Engineer: The target is a Trm112 family protein from Nitrosarchaeum sp.: MNKTLIDILACPIDKNHPLELYEIKEKNNVVSEGVLFCPKCSRFYPIIEEIPIMLPDELRNKEQEIEFLTNNKRNLPEKIITMANPWHL

The starting antibody Fv, numbered sequentially along each chain, is: VH: EVQLVESGGGLVQPGGSLRLSCAASGFTYSYLDFHWVRQAPGKGLEWVASIYISYDDTSYADSVKGRFTISADTSKNTAYLQMNSLRAEDTAVYYCARPDLNGNYLDKSFTFFHYWGQGTLVTVSS VL: DIQMTQSPSSLSASVGDRVTITCRASQSIGRALAWYQQKPGKAPKLLIYSAKTLQSGVPSRFSGSRSGTDFTLTISSLQPEDFATYYCQQGLLFVPITFGQGTKVEIK

A model of the two together, with the target as the first chain:
């Protein structure tokens, strides 16, 4: 994800803008792994392989996203890891 | 069999209006986005508008904002493009297009056009 | 907007030739890229999606590759039915959809 996309992306559920960006891996101003977080509804959206995964809950993969949070729990704040929607650790 | 069928094209004067329809059939899922892509004679493909039904959201190309409105009737599996204040540069074949959601998790984050209609011609001329 | 710069705008080739068409994104799109084939008077047909995945029913002589923001479509041995115009398209969700300008592949 190019960081400039934060200026145009909104929460797909409640349209809240701006989203909070939490970077895990970056190269050359491109976030390859991270989280977009909506402070209004507390939903998180993973960034995987440079792609922000901005899906509604019914299209998301709980098992894969729980694994993502587990692998990155040291790199993300508690409001995401233990308290975020639609699921957390 | 999956089909997209556009209708409503024709000849119209500048400043006029047309309503295009896209009837979808043979799809096995309810999360159905509709997209309009146009092609002016001898030109490339230009995205026009999208309706994302799962997100209750619409998006428009800058060239048509304020003049065109995309909508859908999910009970009829049909999308519409209301075109107002038509201009000569709106002359094109208008295609209805839809993604296939039968991909892996990451692929669902993309908008690709697996299915296309035959197109309907809109001519804006005096 | 994310701009897609496609090259060449046209090329002439013979049956059996290896053809390469390139597309460059103005910023990172990951693997959110598709390739389409269009013949005169017909709707576009999806060839490749997610940069490298071959659509069902598309011949294996078509392949896609990615290096950063540079994408290629390759036809390993051009056939008579492959004379057409080819388009790339970026497909990031909630980003305005954009196509490359097209590449016309003609008989030499």
């Amino acid at each position: 994800m190019n960081k400039t996309l934060i200026d145009i992306l909104a929460c797909p559920i409640d349209k809240n803008h701006p989203l909070e960006l939490y970077e895990i891996k970056e190269k050359n101003n491109v976030v390859s792994e991270g989280v977009l977080f909506c402070p209004k509804c507390s939903r998180f959206y993973p960034i995987i392989e440079e792609i922000p995964i901005m899906l509604p809950d019914e299209l998301r993969n709980k098992e894969q996203e729980i694994e993502f949070l587990t692998n990155n729990k040291r790199n993300l704040p508690e409001k995401i890891i233990t308290m975020a929607n639609p699921w957390h650790l | 069999e999956v089909q997209l069928v556009e209708s409503g094209g024709g000849l119209v004067q500048p400043g006029g209006s047309l309503r295009l329809s896209c009837a979808a059939s043979g799809f096995t899922y309810s999360y159905l986005d509709f997209h309009w892509v146009r092609q002016a004679p001898g030109k490339g493909l230009e995205w026009v508008a999208s309706i994302y039904i799962s997100y209750d959201d619409t998006s428009y190309a800058d060239s048509v904002k304020g003049r065109f409105t995309i909508s859908a009737d999910t009970s009829k599996n049909t999308a519409y493009l209301q075109m107002n204040s038509l201009r000569a540069e709106d002359t094109a074949v208008y295609y209805c297009a839809r993604p296939d959601l039968n991909g892996n998790y990451l692929d669902k984050s993309f908008t690709f056009f697996h299915y296309w209609g035959q197109g309907t011609l809109v001519t804006v001329s005096s | 907007d994310i701009q897609m710069t496609q090259s060449p705008s046209s090329l002439s080739a013979s049956v059996g030739d290896r053809v390469t068409i390139t597309c460059r994104a103005s910023q990172s799109i990951g693997r959110a890229l598709a390739w389409y084939q269009q013949k005169p008077g017909k709707a576009p047909k999806l060839l490749i999606y997610s940069a490298k995945t071959l659509q069902s029913g598309v011949p294996s002589r078509f392949s896609g590759s990615r290096s950063g923001t540079d994408f290629t479509l390759t036809i390993s041995s051009l056939q008579p039915e492959d004379f057409a115009t080819y388009y790339c398209q970026q497909g990031l969700l909630f980003v305005p959809i954009t196509f490359g300008q097209g590449t016309k592949v003609e008989i030499k």

Analyst: All structures and binding effects here are computed, and none has been tested experimentally.

Engineer: What do heavy-chain Y55L and S109N do? Tyr55 lies against target Pro12, Leu55 and Pro56 and hydrogen-bonds with Lys15 and the Met54 backbone; Ser109 only grazes the target.

Analyst: They are predicted to destabilize the complex. Asn109 gains target Ile51, Ile53 and a Met54 backbone bond, but the leucine keeps only Lys15 and Pro56. Losing the ring's broad coverage may outweigh those gains.

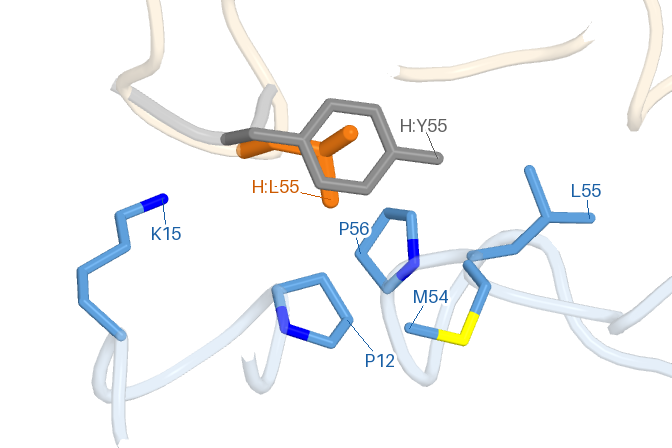
Heavy-chain Y55L near target Pro12 and Pro56, with the old side chain gray, the new orange and target residues blue. Here and below, any dashes link polar atoms that lie close in one sampled model; some don't hold up in repeat predictions, and the text doesn't count them.

Engineer: And heavy-chain Y105T with L106H? Tyr105 spans target Ile53, Leu55, Arg60, Asn61 and Gln64 and hydrogen-bonds to Glu65. Leu106 touches target Glu49, Ile51 and Ile53.

Analyst: This pair is also predicted to destabilize the complex. His106 bonds to the target's Ile48 backbone but leaves Ile53, while threonine seems too short to cover the tyrosine's patch.

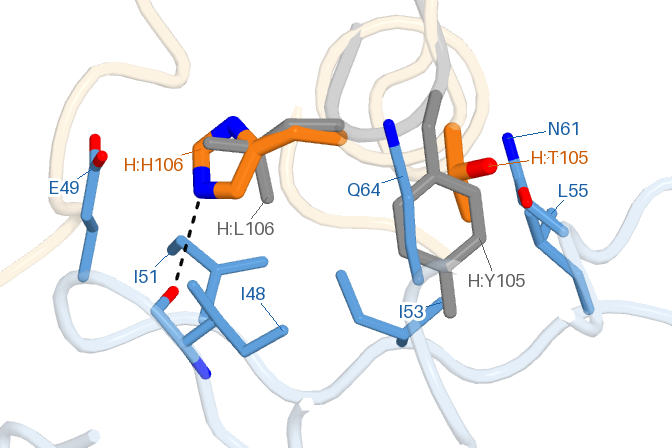
Heavy-chain Y105T and L106H beside target Ile48, Ile53 and Gln64.

Engineer: What about heavy-chain Y55R with light-chain F94W, where Phe94 contacts target Pro12 and Met54?

Analyst: The prediction is a less stable complex. Trp94 shifts to target Leu5, Leu9, Ile51 and Pro52, and Arg55 loses target Met54 and Leu55. Both let go of Met54, which may matter.

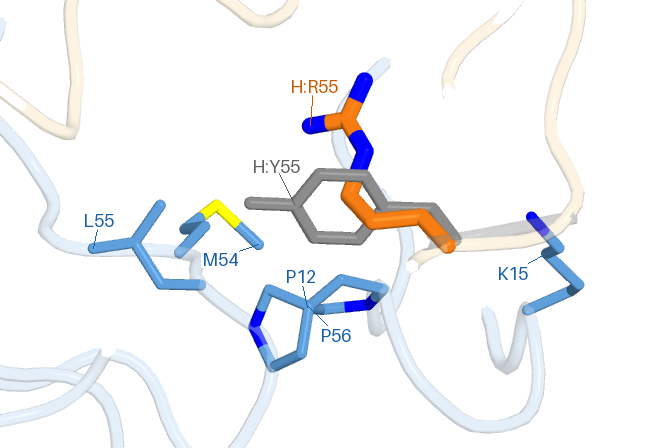
Heavy-chain Y55R near target Pro12, Met54 and Leu55.

Engineer: How do heavy-chain L106I and F110L fare? Both original residues touch target Ile51.

Analyst: They are predicted to stabilize the complex and become the baseline. Ile106 adds target Ile48, and Leu110 retains Ile51. Heavy-chain Ser109 settles against target Ile53 and Leu55, and light-chain Leu93 against Met54. The reshaped loop probably fits this hydrophobic surface better, though neither replacement can be credited alone.

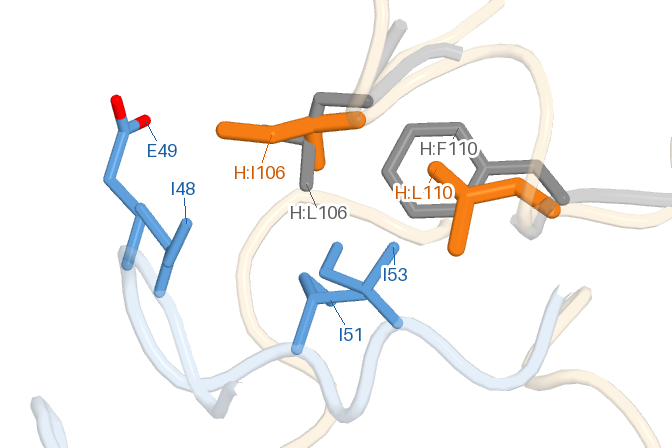
Heavy-chain L106I and F110L with target Ile48, Ile51 and Ile53.

Engineer: Then heavy-chain Y55F and S109A? Each removes a hydroxyl, from the tyrosine bonded to target Met54 and the serine against target Ile53 and Leu55.

Analyst: Together they are predicted to stabilize the complex, so both carry forward. Phe55 gives up the Met54 bond but adds target Ile13, and Ala109 keeps the serine's partners. Hydrogen bonds appear from heavy-chain Tyr105 to the target's Asn61 backbone and from light-chain Gln27 to target Thr4. Nonpolar side chains plausibly suit these greasy neighbors.

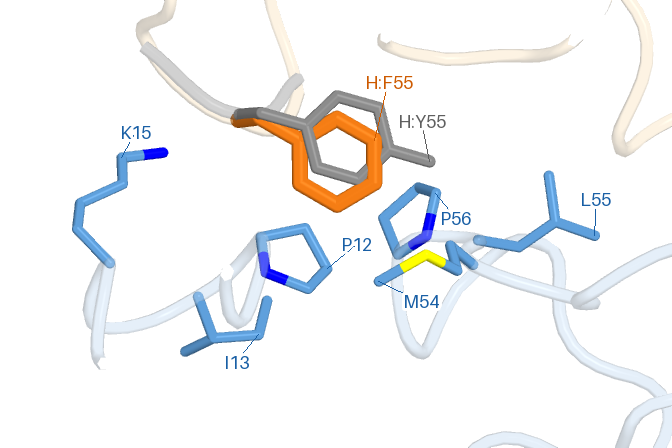
Heavy-chain Y55F beside target Pro12, Ile13 and Met54.

Engineer: Suppose we take heavy-chain F55Y, at the ring now reaching target Ile13, with L101R, whose leucine touches target Leu59?

Analyst: Predicted stability is essentially unchanged, and the baseline stays. Tyr55 keeps the ring contacts, trading the target Lys15 bond for backbone bonds to Met54 and Leu55. Arg101 still reaches target Leu59. Either ring seems acceptable, unless the replacements offset each other.

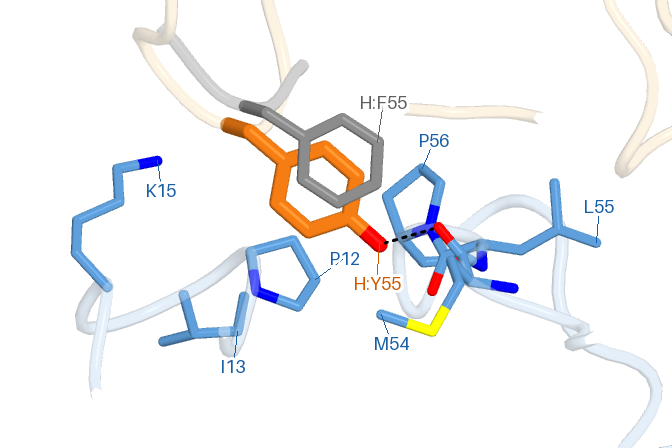
Heavy-chain F55Y near target Lys15, Met54 and Leu55.

Engineer: What of light-chain S28T and A32V? Ser28 touches target Val30 and hydrogen-bonds to Glu50; Ala32 just brushes target Ile51.

Analyst: They are predicted to destabilize the complex greatly. Thr28 gains target Asn2 and Val32 meets Ile51, but the Glu50 bond disappears, as does light-chain Leu93's contact with target Met54. The branched side chains may crowd this loop.

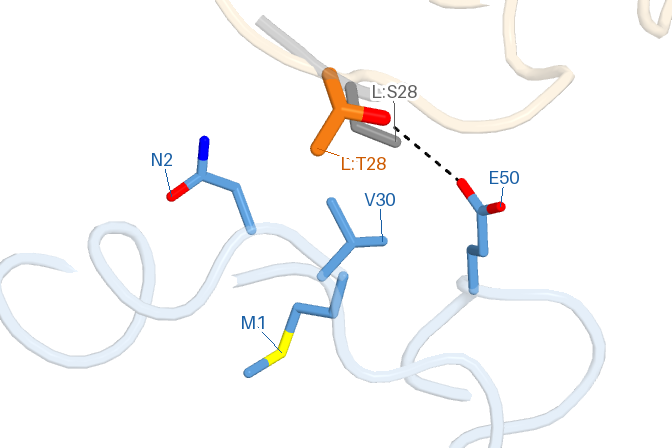
Light-chain S28T among target Asn2, Val30 and Glu50.

Engineer: And heavy-chain Y105F with I106K? Tyr105 bonds to target Asn61 and Glu65, while Ile106 covers target Ile48, Glu49, Ile51 and Ile53.

Analyst: A large destabilization is predicted. Lys106 forms a salt bridge with target Glu49 but leaves Ile51 and Ile53. Phe105 loses both hydrogen bonds, plus target Leu55 and Arg60. The charge pair apparently cannot repay those losses.

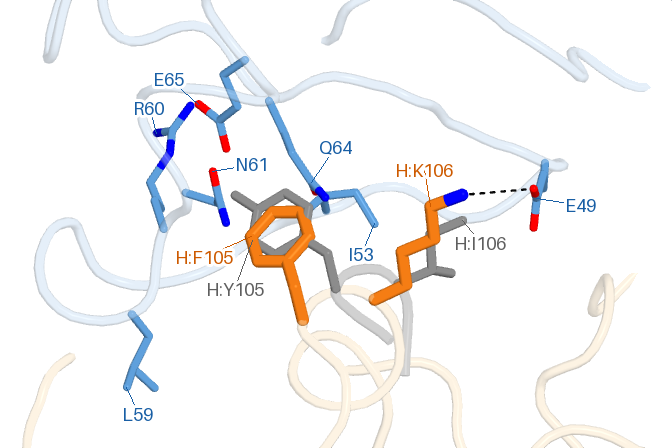
Heavy-chain Y105F and I106K with target Glu49, Ile53 and Glu65.

Engineer: How about heavy-chain L110R and light-chain V95L? Leu110 rests on target Ile51, and Val95 skims target Leu5 and Ile8.

Analyst: These are predicted to destabilize the complex sharply, although Leu95 now contacts both residues properly. Arg110 stays on target Ile51, where a charge may be costly, and heavy-chain Ile106 slips off target Ile53.

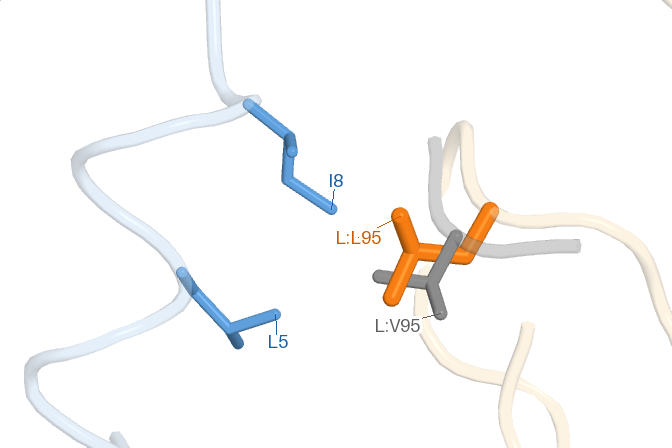
Light-chain V95L beside target Leu5 and Ile8.

Engineer: Take light-chain S28D and F94N, replacing the serine bonded to target Glu50 and the ring on target Pro12 and Met54.

Analyst: The modeled complex is much less stable. Asp28 bonds to the target's Met1 backbone but sits near Glu50, which likely repels it. Small, polar Asn94 hardly reaches the ring's partners.

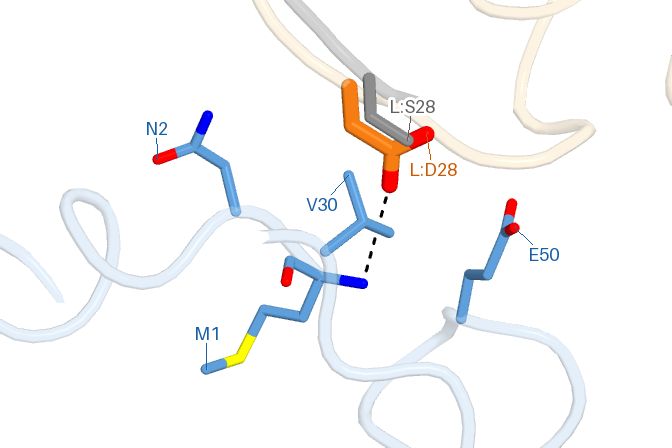
Light-chain S28D near target Met1 and Glu50.

Engineer: What happens with heavy-chain F55I and Y105K? Those rings cover the target's Pro12 and Ile53 patches, respectively, and share its Leu55.

Analyst: The variant is predicted to destabilize the complex. Ile55 retains only target Pro12, and Lys105 touches only target Ile48. Neither seems able to reproduce a ring's wide, flat contact.

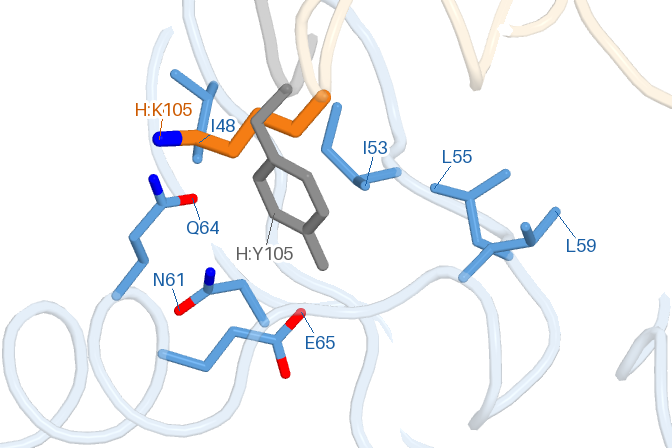
Heavy-chain Y105K with target Ile48, Ile53 and Glu65.

Engineer: And heavy-chain F55Y with I106L? Phe55's partners include target Ile13, and Ile106's include target Ile51.

Analyst: Restoring these starting residues is predicted to destabilize the complex. Tyr55 regains the target Met54 bond, but the Ile13 and Ile51 contacts both go. Since F55Y appeared in a neutral variant, I suspect the leucine, though it isn't isolated.

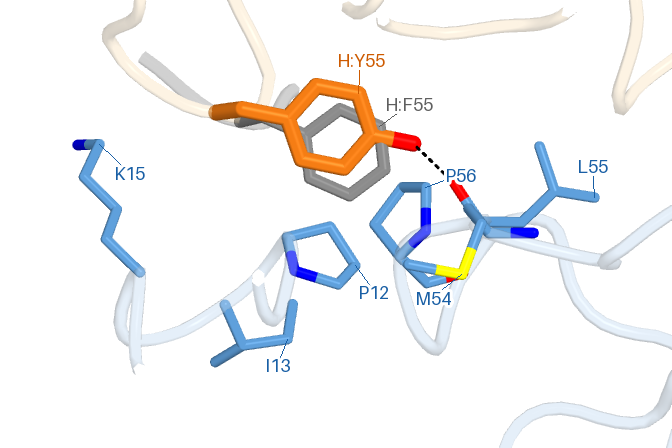
Heavy-chain F55Y beside target Ile13 and Met54.

Engineer: Consider heavy-chain I106Y, on the target's isoleucine cluster, with light-chain L92V, whose leucine lightly touches target Leu5 and Ile51.

Analyst: Predicted stability drops steeply. Tyr106 reaches target Gln64 but abandons Glu49 and Ile51, and Val92 no longer brushes Ile51 either. The ring may be too bulky for this spot.

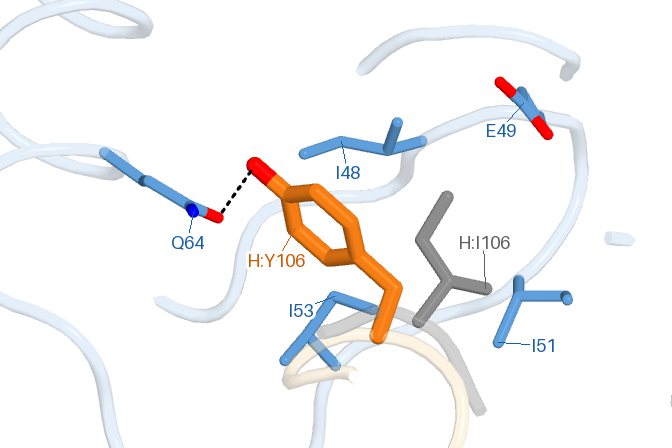
Heavy-chain I106Y with target Glu49, Ile51 and Gln64.

Engineer: What about heavy-chain A109I and light-chain Q27T? Ala109 contacts target Ile53 and Leu55; Gln27 touches target Asn2 and bonds to Thr4.

Analyst: They are predicted to destabilize the complex severely. Thr27 bonds to target Asn2 instead of Thr4. Ile109 keeps the same partners, yet heavy-chain Phe55 loses target Pro12 and Ile13, so the added bulk may wedge the surfaces apart.

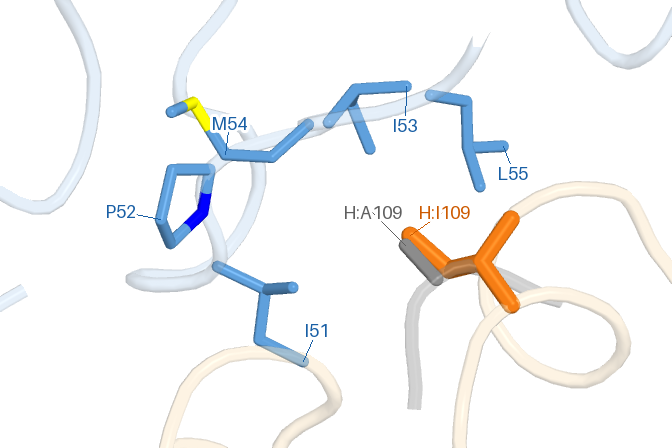
Heavy-chain A109I against target Ile53 and Leu55.

Engineer: And heavy-chain L101I with I106S, at the residues touching target Leu59 and the isoleucine cluster?

Analyst: Destabilization is predicted. Ile101 has no consistent target contact, and Ser106 only grazes target Ile51 and Ile53. Both probably leave hydrophobic surface uncovered.

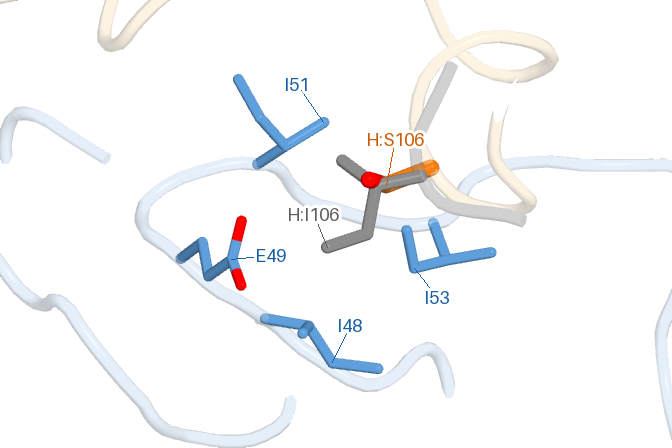
Heavy-chain I106S near target Ile48, Ile51 and Ile53.

Engineer: Which design comes out best?

Analyst: The baseline carrying heavy-chain Y55F, L106I, S109A and F110L, with the light chain unchanged. Its interface is confidently modeled, and it is predicted to form a far more stable complex than the starting design: VH: EVQLVESGGGLVQPGGSLRLSCAASGFTYSYLDFHWVRQAPGKGLEWVASIYISFDDTSYADSVKGRFTISADTSKNTAYLQMNSLRAEDTAVYYCARPDLNGNYIDKALTFFHYWGQGTLVTVSS VL: DIQMTQSPSSLSASVGDRVTITCRASQSIGRALAWYQQKPGKAPKLLIYSAKTLQSGVPSRFSGSRSGTDFTLTISSLQPEDFATYYCQQGLLFVPITFGQGTKVEIK

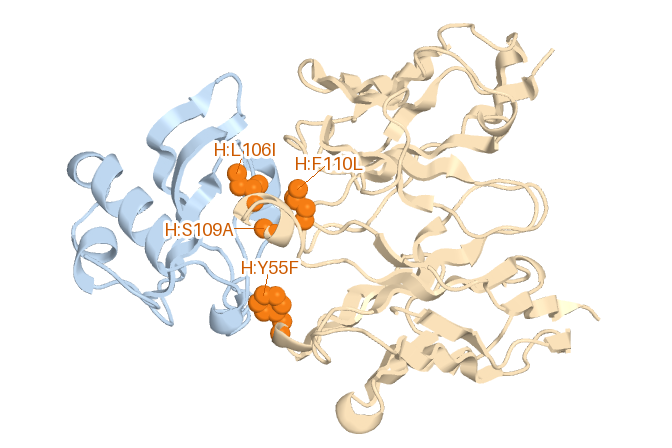
The whole final complex, with the target pale blue, the binder pale orange and the changed side chains as orange spheres.

Engineer: So what does this target want from a binder?

Analyst: The predictions favor close hydrophobic fit edged with polar bonds, although the paired replacements make individual preferences inferences. On the heavy chain, they favor an aromatic ring at 55 over target Pro12 and Pro56, and tyrosine at 105 reaching target Asn61 and Glu65. The target's Ile48-to-Leu55 stretch suits isoleucine at heavy-chain 106, a small residue at 109 and leucine at 110.

On the light chain, they favor Phe94 against target Met54, Gln27 bonded to target Thr4, and Ser28 bonded to target Glu50. The final model also pairs light-chain Arg31 and Arg66 with target Glu49 and Glu50, and heavy-chain Asp57 with target Lys15.

They disfavor removing the rings, placing charge or extra bulk against the target's isoleucines, and putting an acidic residue beside its Glu50.